Mutations in a nanobody against a DUF1902 domain-containing protein

Target, a DUF1902 domain-containing protein: MERLVNIHIEKLSEGLYLATSEEVPGLVAQGRTVAEAVEIARDVIRKLLEAREERQNTAVKFLPLPNSFDYSLIIGS

Starting nanobody (both chains are numbered sequentially, with no antibody numbering scheme): QVQLVESGGGSVQAGGSLRLSCAASGSTISNLTMAWFRQAPGKGREGVAVIIAKTFYADAVKGRFTISQDNAKNTLYLQMNSLKPEDTAMYYCAARDRSDRGVLFNDEEFYDYWGQGTQVTVSS

Here is the predicted structure of the unmutated complex.
């Protein structure tokens, strides 16, 4: 089941990108592109969901996908 | 095989300072995401600070603790200032391969390598 998570992206010096999220406290992921940082963040979040599924009362709640929505695609060239 | 050895712990009065060191071997620390955790008596391990592209700290230590590293000495540091009795804990150095460039900084399950710990005791 796919879910939505808001990610904050910050460009750092030397061309690195940092991904964090207010919805996932403690998440820190970095990459050489925005796409890489997001991919790493997604992997961390997936591991969190797998590890936390049996725990009730997790603070991390994500929204389901709406039936219709706009999606911003980051394209490199 | 990455190995981590902490040192620099000890007893200090409240308001004092200590500097912890974590000597790494088996890999260069530039290839690692490195962090400090602490465990007070009767409590679980909690994240204190992590260094990745920038530094992140637990709220309880912000402004008082500074994480840093010296790549030439292959050593991670934690400078602890304005120490309080509640900072009393066993302090652990932790690391994860840098190729896994994402962590939950405060979750011990994301770190693969751990030191044996160094005791910090802060008396009032």

All structures and binding effects described here were computed, and none were measured.

Round 1. I52F replaced a CDR2 isoleucine that lay against the target's V28 and Q30. Predicted affinity increased, and this design became the template for further mutations. F52 also reached target L18 and A29, although the binder's A53 lost its backbone hydrogen bond to Q30. The broader ring probably covered the nonpolar strand surface more fully.

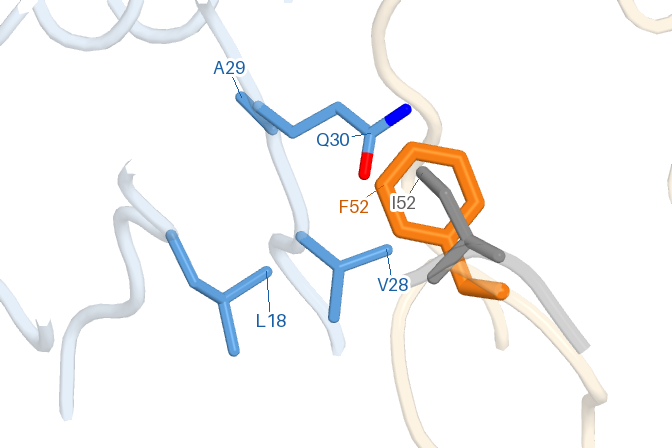
I52F beside target L18, V28, A29 and Q30, with the old side chain gray, the new one orange and target residues blue. Here and below, any dashes link polar atoms that lie close in one sampled model; the text follows the consensus of the predictions, so the two can differ.

Round 2. K54M changed a CDR2 lysine that formed a salt bridge with target E10 and leaned on L18. It was predicted to impair binding severely, and the complex could not be modelled reliably. Methionine is similarly long but uncharged, so losing the salt bridge was a plausible cause.

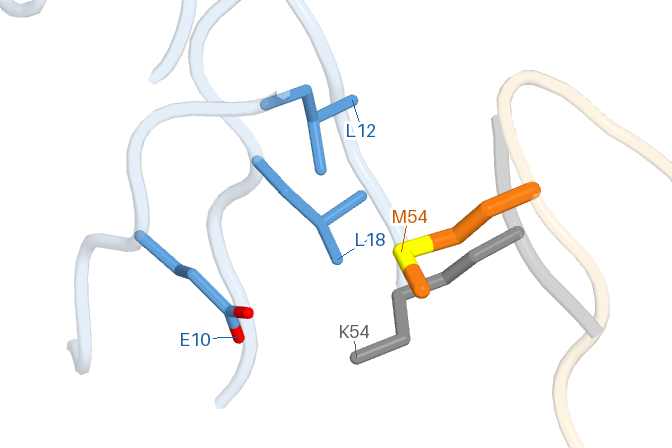
K54M with target E10, L12 and L18.

Round 3. F56L altered the CDR2 ring resting on target L18, T20 and V28. Predicted affinity decreased sharply, leaving no dependable pose. Leucine, though also hydrophobic, may have been too small to span this patch.

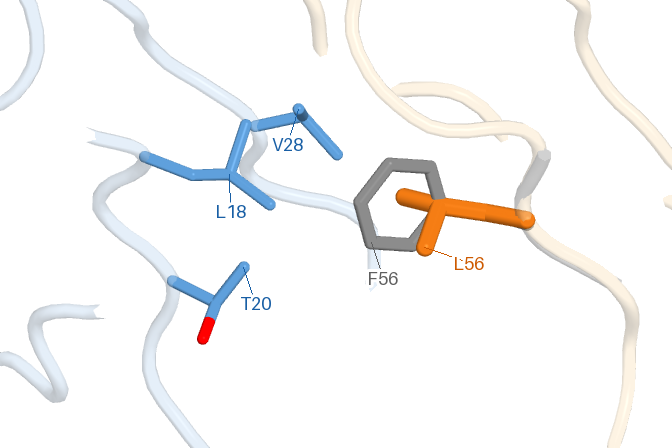
F56L near target L18, T20 and V28.

Round 4. K54N put a short amide in place of the lysine paired with target E10. This was expected to reduce affinity. The binder's placement was uncertain, but asparagine, like methionine, lacks the positive charge that complements E10.

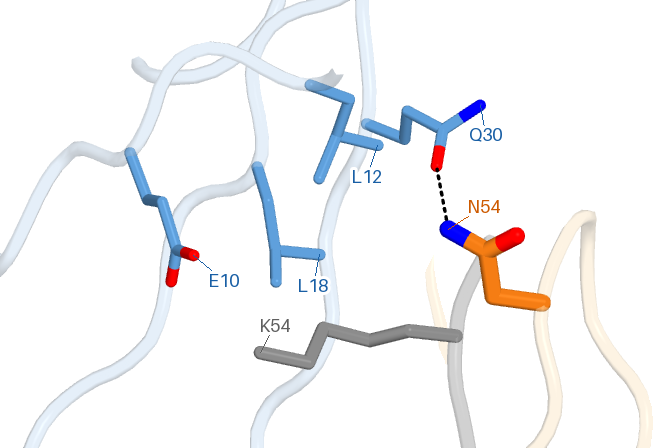
K54N among target E10, L12, L18 and Q30.

Round 5. A53T and K54M together changed an alanine that grazed target L12, L18 and Q30, and the lysine facing E10. The pair was predicted to diminish binding and gave no reliable pose. The decline was milder than with K54M alone, but no contacts were available to explain why.

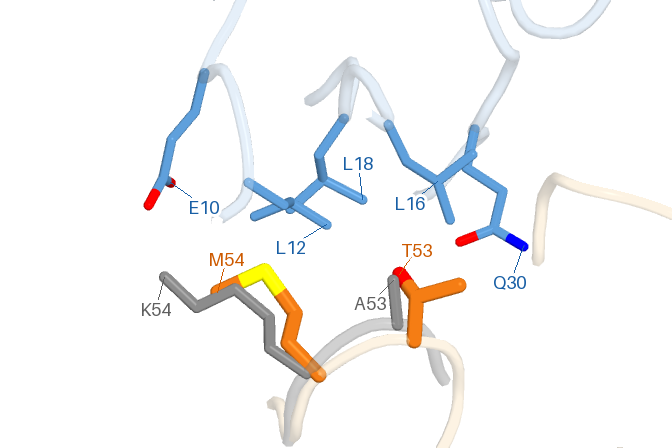
A53T and K54M laid onto the earlier design's pose, near target E10, L12, L18 and Q30.

Round 6. D107E lengthened a CDR3 aspartate that had no lasting contact with the target. Predicted affinity was essentially unchanged, and the template stayed. E107 did form a salt bridge with target R52, but exposed charge pairs often gain little over their interactions with water.

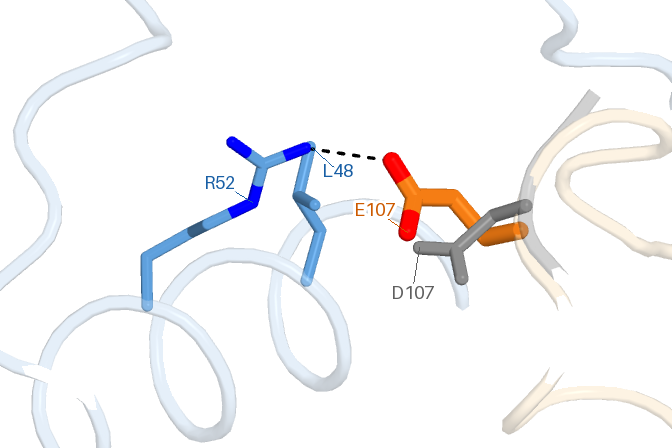
D107E beside target L48 and R52.

Round 7. L104D introduced a charge where a CDR3 leucine touched target G26, L27, V44 and L48. Predicted binding held about level, and the mutation was not kept. D104 retained only G26 and L48, while the binder's D107 and F110 gained contact with L48. These neighbors may have compensated for a change that would normally be costly on a hydrophobic surface.

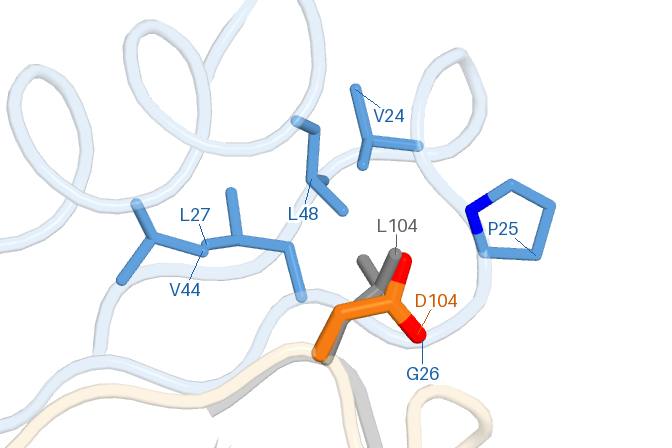
L104D with target V24, G26, L27, V44 and L48.

Round 8. L104M revisited that leucine, while E109D shortened a CDR3 glutamate paired with target R55. Together they were predicted to improve binding, and both entered the template. M104 kept the leucine's contacts and added V24, D109 preserved the salt bridge, and the binder's R101 gained packing against Q30. Flexible methionine may have fitted the surface better, but neither mutation was tested alone.

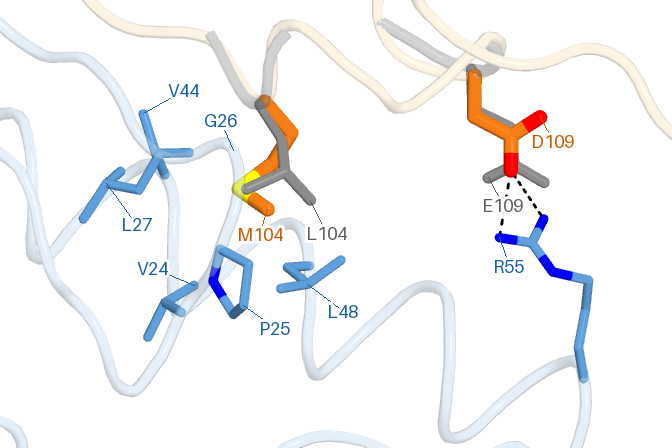
L104M and E109D with target V24, G26, L27, V44, L48 and R55.

Round 9. F105W enlarged a CDR3 residue that lay on target G26 and hydrogen-bonded with it, backbone to backbone. The mutation was predicted to boost binding and was carried forward. W105 maintained those interactions and extended to V28, suggesting that the larger ring made use of adjacent nonpolar surface.

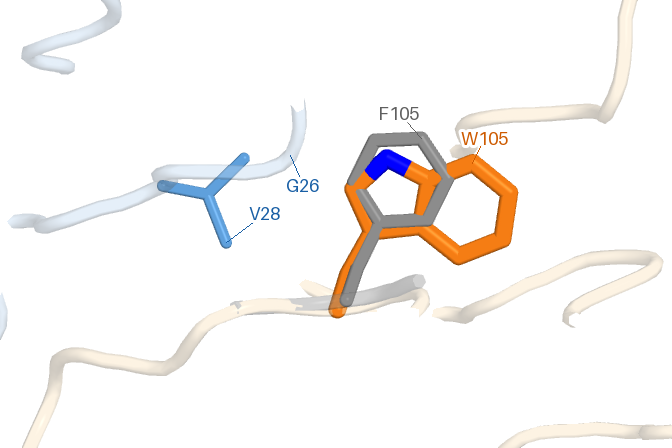
F105W beside target G26 and V28.

Round 10. F52Q, F56W and R101G were combined. In the template, F52 covered target L18, V28, A29 and Q30, F56 touched T20 and V28, and R101 in CDR3 shared a backbone hydrogen bond with Q30. Predicted affinity decreased steeply, and no trustworthy pose emerged. Disturbing both CDR2 rings may have undermined packing on the strands, though the individual effects could not be separated.

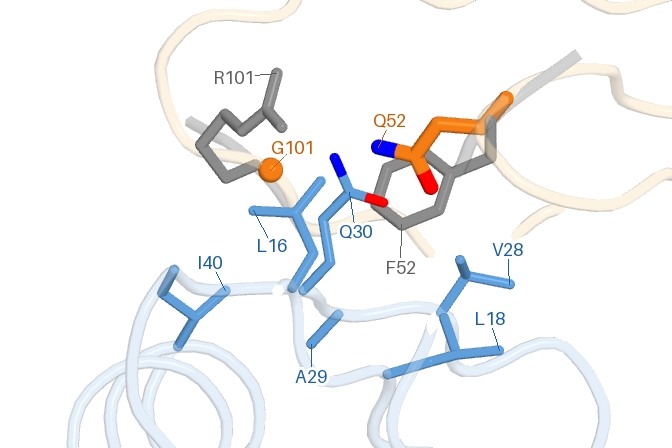
F52Q and R101G near target L18, V28, A29, Q30 and I40.

Round 11. F52H and F56W changed the same rings, alongside G102Q at a CDR3 glycine in faint contact with target V28, A29, I40 and V44. The set was expected to reduce affinity greatly, and its binding geometry was unresolved. A more polar ring at 52, a bulkier one at 56 or crowding at 102 could each have contributed.

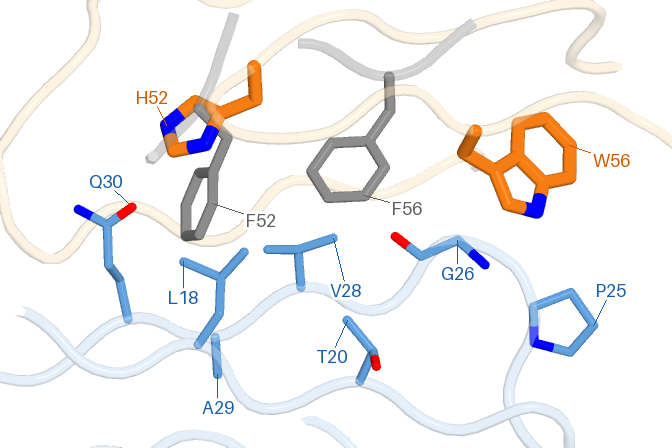
F52H and F56W with target L18, T20, V28, A29 and Q30.

Round 12. M104Y replaced the methionine nestled among target V24, G26, L27, V44 and L48. It was predicted to impair binding strongly. Y104 touched P25 and hydrogen-bonded to its backbone but lost L27 and V44, and the binder's W105 lost V28. Since the small aspartate had been tolerated despite also losing L27 and V44, the likelier problem was a bulky, rigid ring displacing the loop.

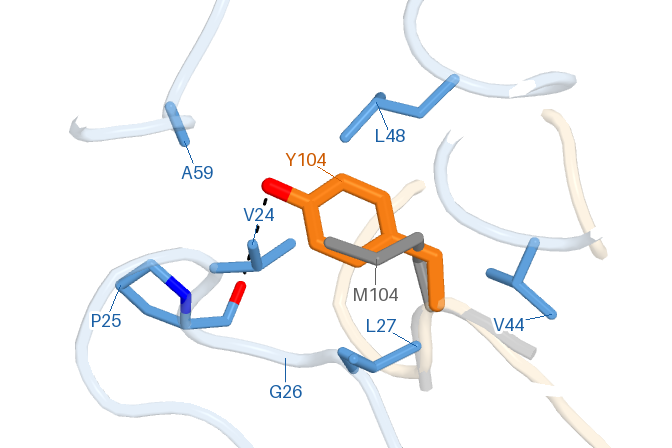
M104Y among target V24, P25, G26, L27, V44 and L48.

Round 13. L32Y, R101G and D107E were introduced together. L32 in CDR1 had no consistent target contact, R101 bonded through its backbone to target Q30, and D107 by now paired with target R52. The combination was expected to enhance affinity and became the template. Y32 made no steady contact either, G101 kept the backbone bond, and E107 touched L48 and formed salt bridges with R52 and R55. This wider reach may have helped, but D107E alone had been neutral in an earlier template, so the gain could not be assigned to one mutation.

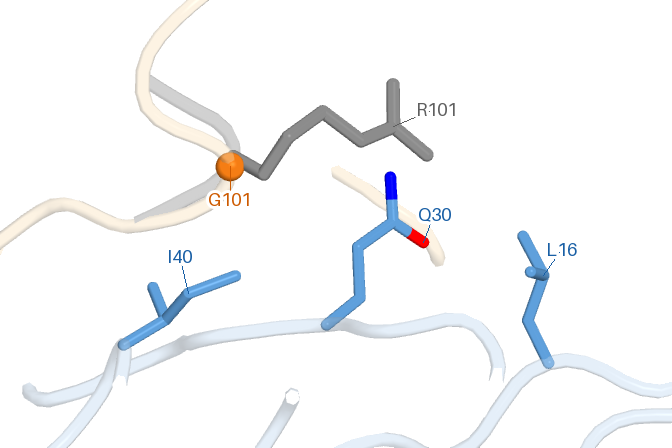
R101G near target L16, Q30 and I40.

Round 14. D100A trimmed a CDR3 aspartate that only brushed target I40 and K47. Predicted affinity scarcely moved, and the template was retained. A100 still grazed I40, while the binder's K54 lost a contact it had acquired with target L12. The aspartate apparently contributed little.

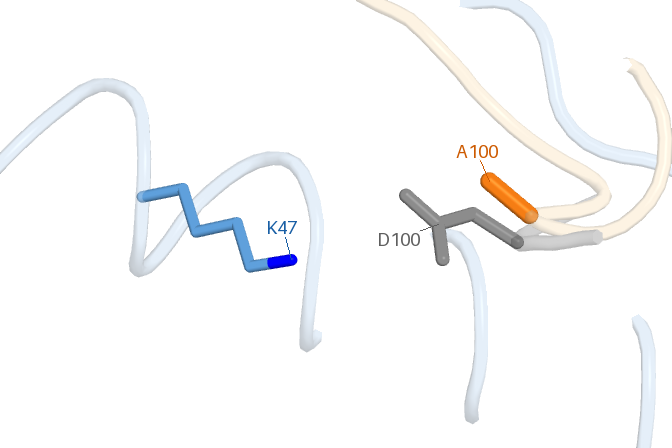
D100A beside target K47.

Round 15. G102V added a branched side chain at the glycine lying near target V28, A29, I40 and V44. This was predicted to diminish binding substantially. V102 packed against A29, I40 and V44, and the binder's V103 gained packing on V28, but F52 lost A29 and K54 lost L12. Valine may have wedged the partners apart or restricted a backbone shape that glycine allows.

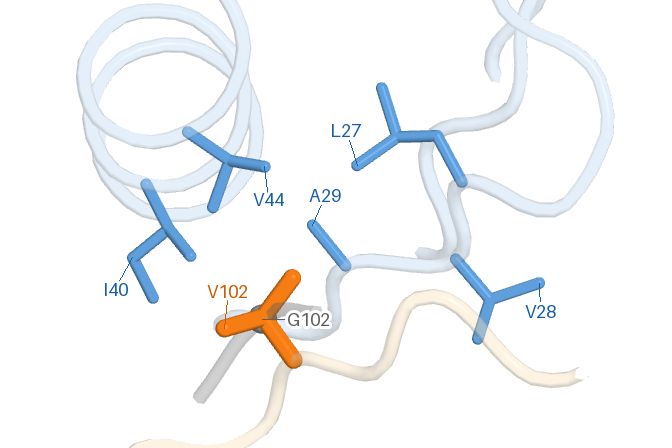
G102V with target L27, V28, A29, I40 and V44.

Round 16. D109Y exchanged the aspartate paired with target R55 for an aromatic residue. No appreciable change in affinity was predicted, so D109 remained. Y109 lay against A51 and R55, while the binder's E107 lost its salt bridge to R55 and K54 lost L12. The new packing perhaps offset the lost charge pairing.

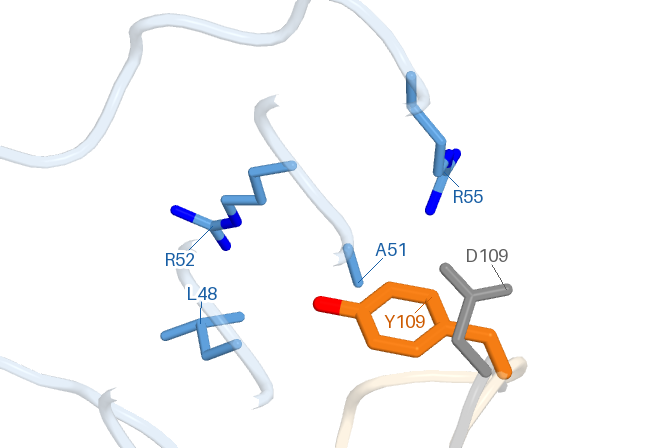
D109Y near target L48, A51, R52 and R55.

Round 17. G102L and F110T changed the glycine near target A29 and I40 and a CDR3 ring resting on target V44, K47 and L48. Predicted affinity decreased. L102 touched V28, but T110 made no stable contact. Elsewhere, the binder's F56, V103 and N106 gained L18, V44 and G26, respectively, while F52 lost L18 and A29 and K54 lost L12. Crowding at 102, lost helix packing at 110, or both may have been responsible.

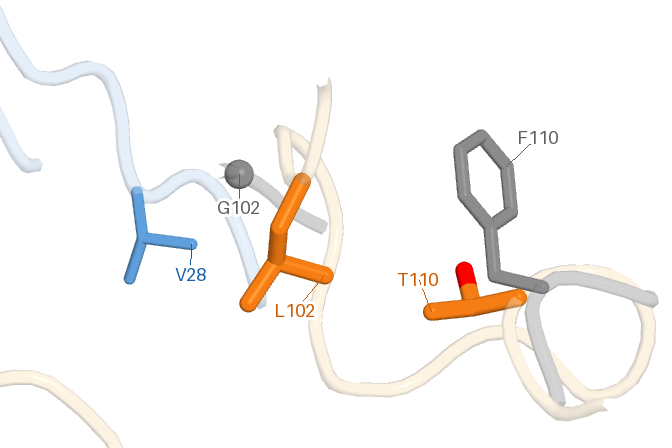
G102L and F110T with target V28, showing the old binder laid onto the new pose.

The best design was the template from round 13, carrying L32Y, I52F, R101G, L104M, F105W, D107E and E109D. Its predicted affinity was far above that of the start, and its interface was modelled with confidence.

Final nanobody: QVQLVESGGGSVQAGGSLRLSCAASGSTISNYTMAWFRQAPGKGREGVAVIFAKTFYADAVKGRFTISQDNAKNTLYLQMNSLKPEDTAMYYCAARDRSDGGVMWNEEDFYDYWGQGTQVTVSS

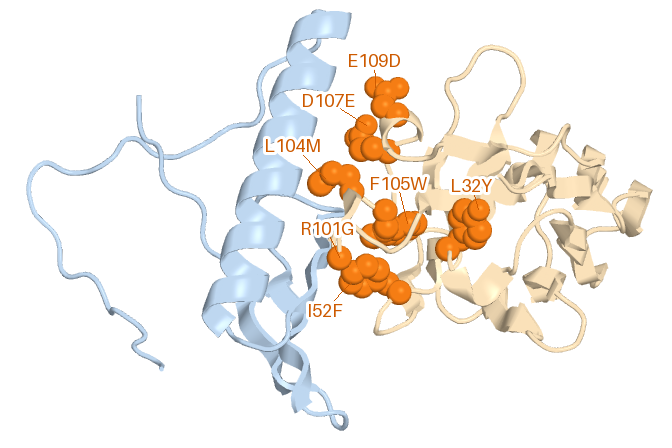
The final complex, with the target pale blue, the binder pale orange and side chains that differ from the start as orange spheres.

Along the target's strands, the predictions favored phenylalanines at binder positions 52 and 56, covering L18, T20 and V28 through Q30, and a lysine at 54 to pair with E10. In CDR3, they favored backbone hydrogen bonds from 101, 103 and 105 to target Q30, V28 and G26, with glycine at 102 and tryptophan at 105. Against the target's helix, the preferred design placed flexible M104 and aromatic F110 on V44 and L48, and acidic residues at 107 and 109 near R52 and R55, although those charge pairs showed little benefit individually. The predictions argued against removing the charge at 54, shrinking 56, adding bulk at 102 or placing tyrosine at 104.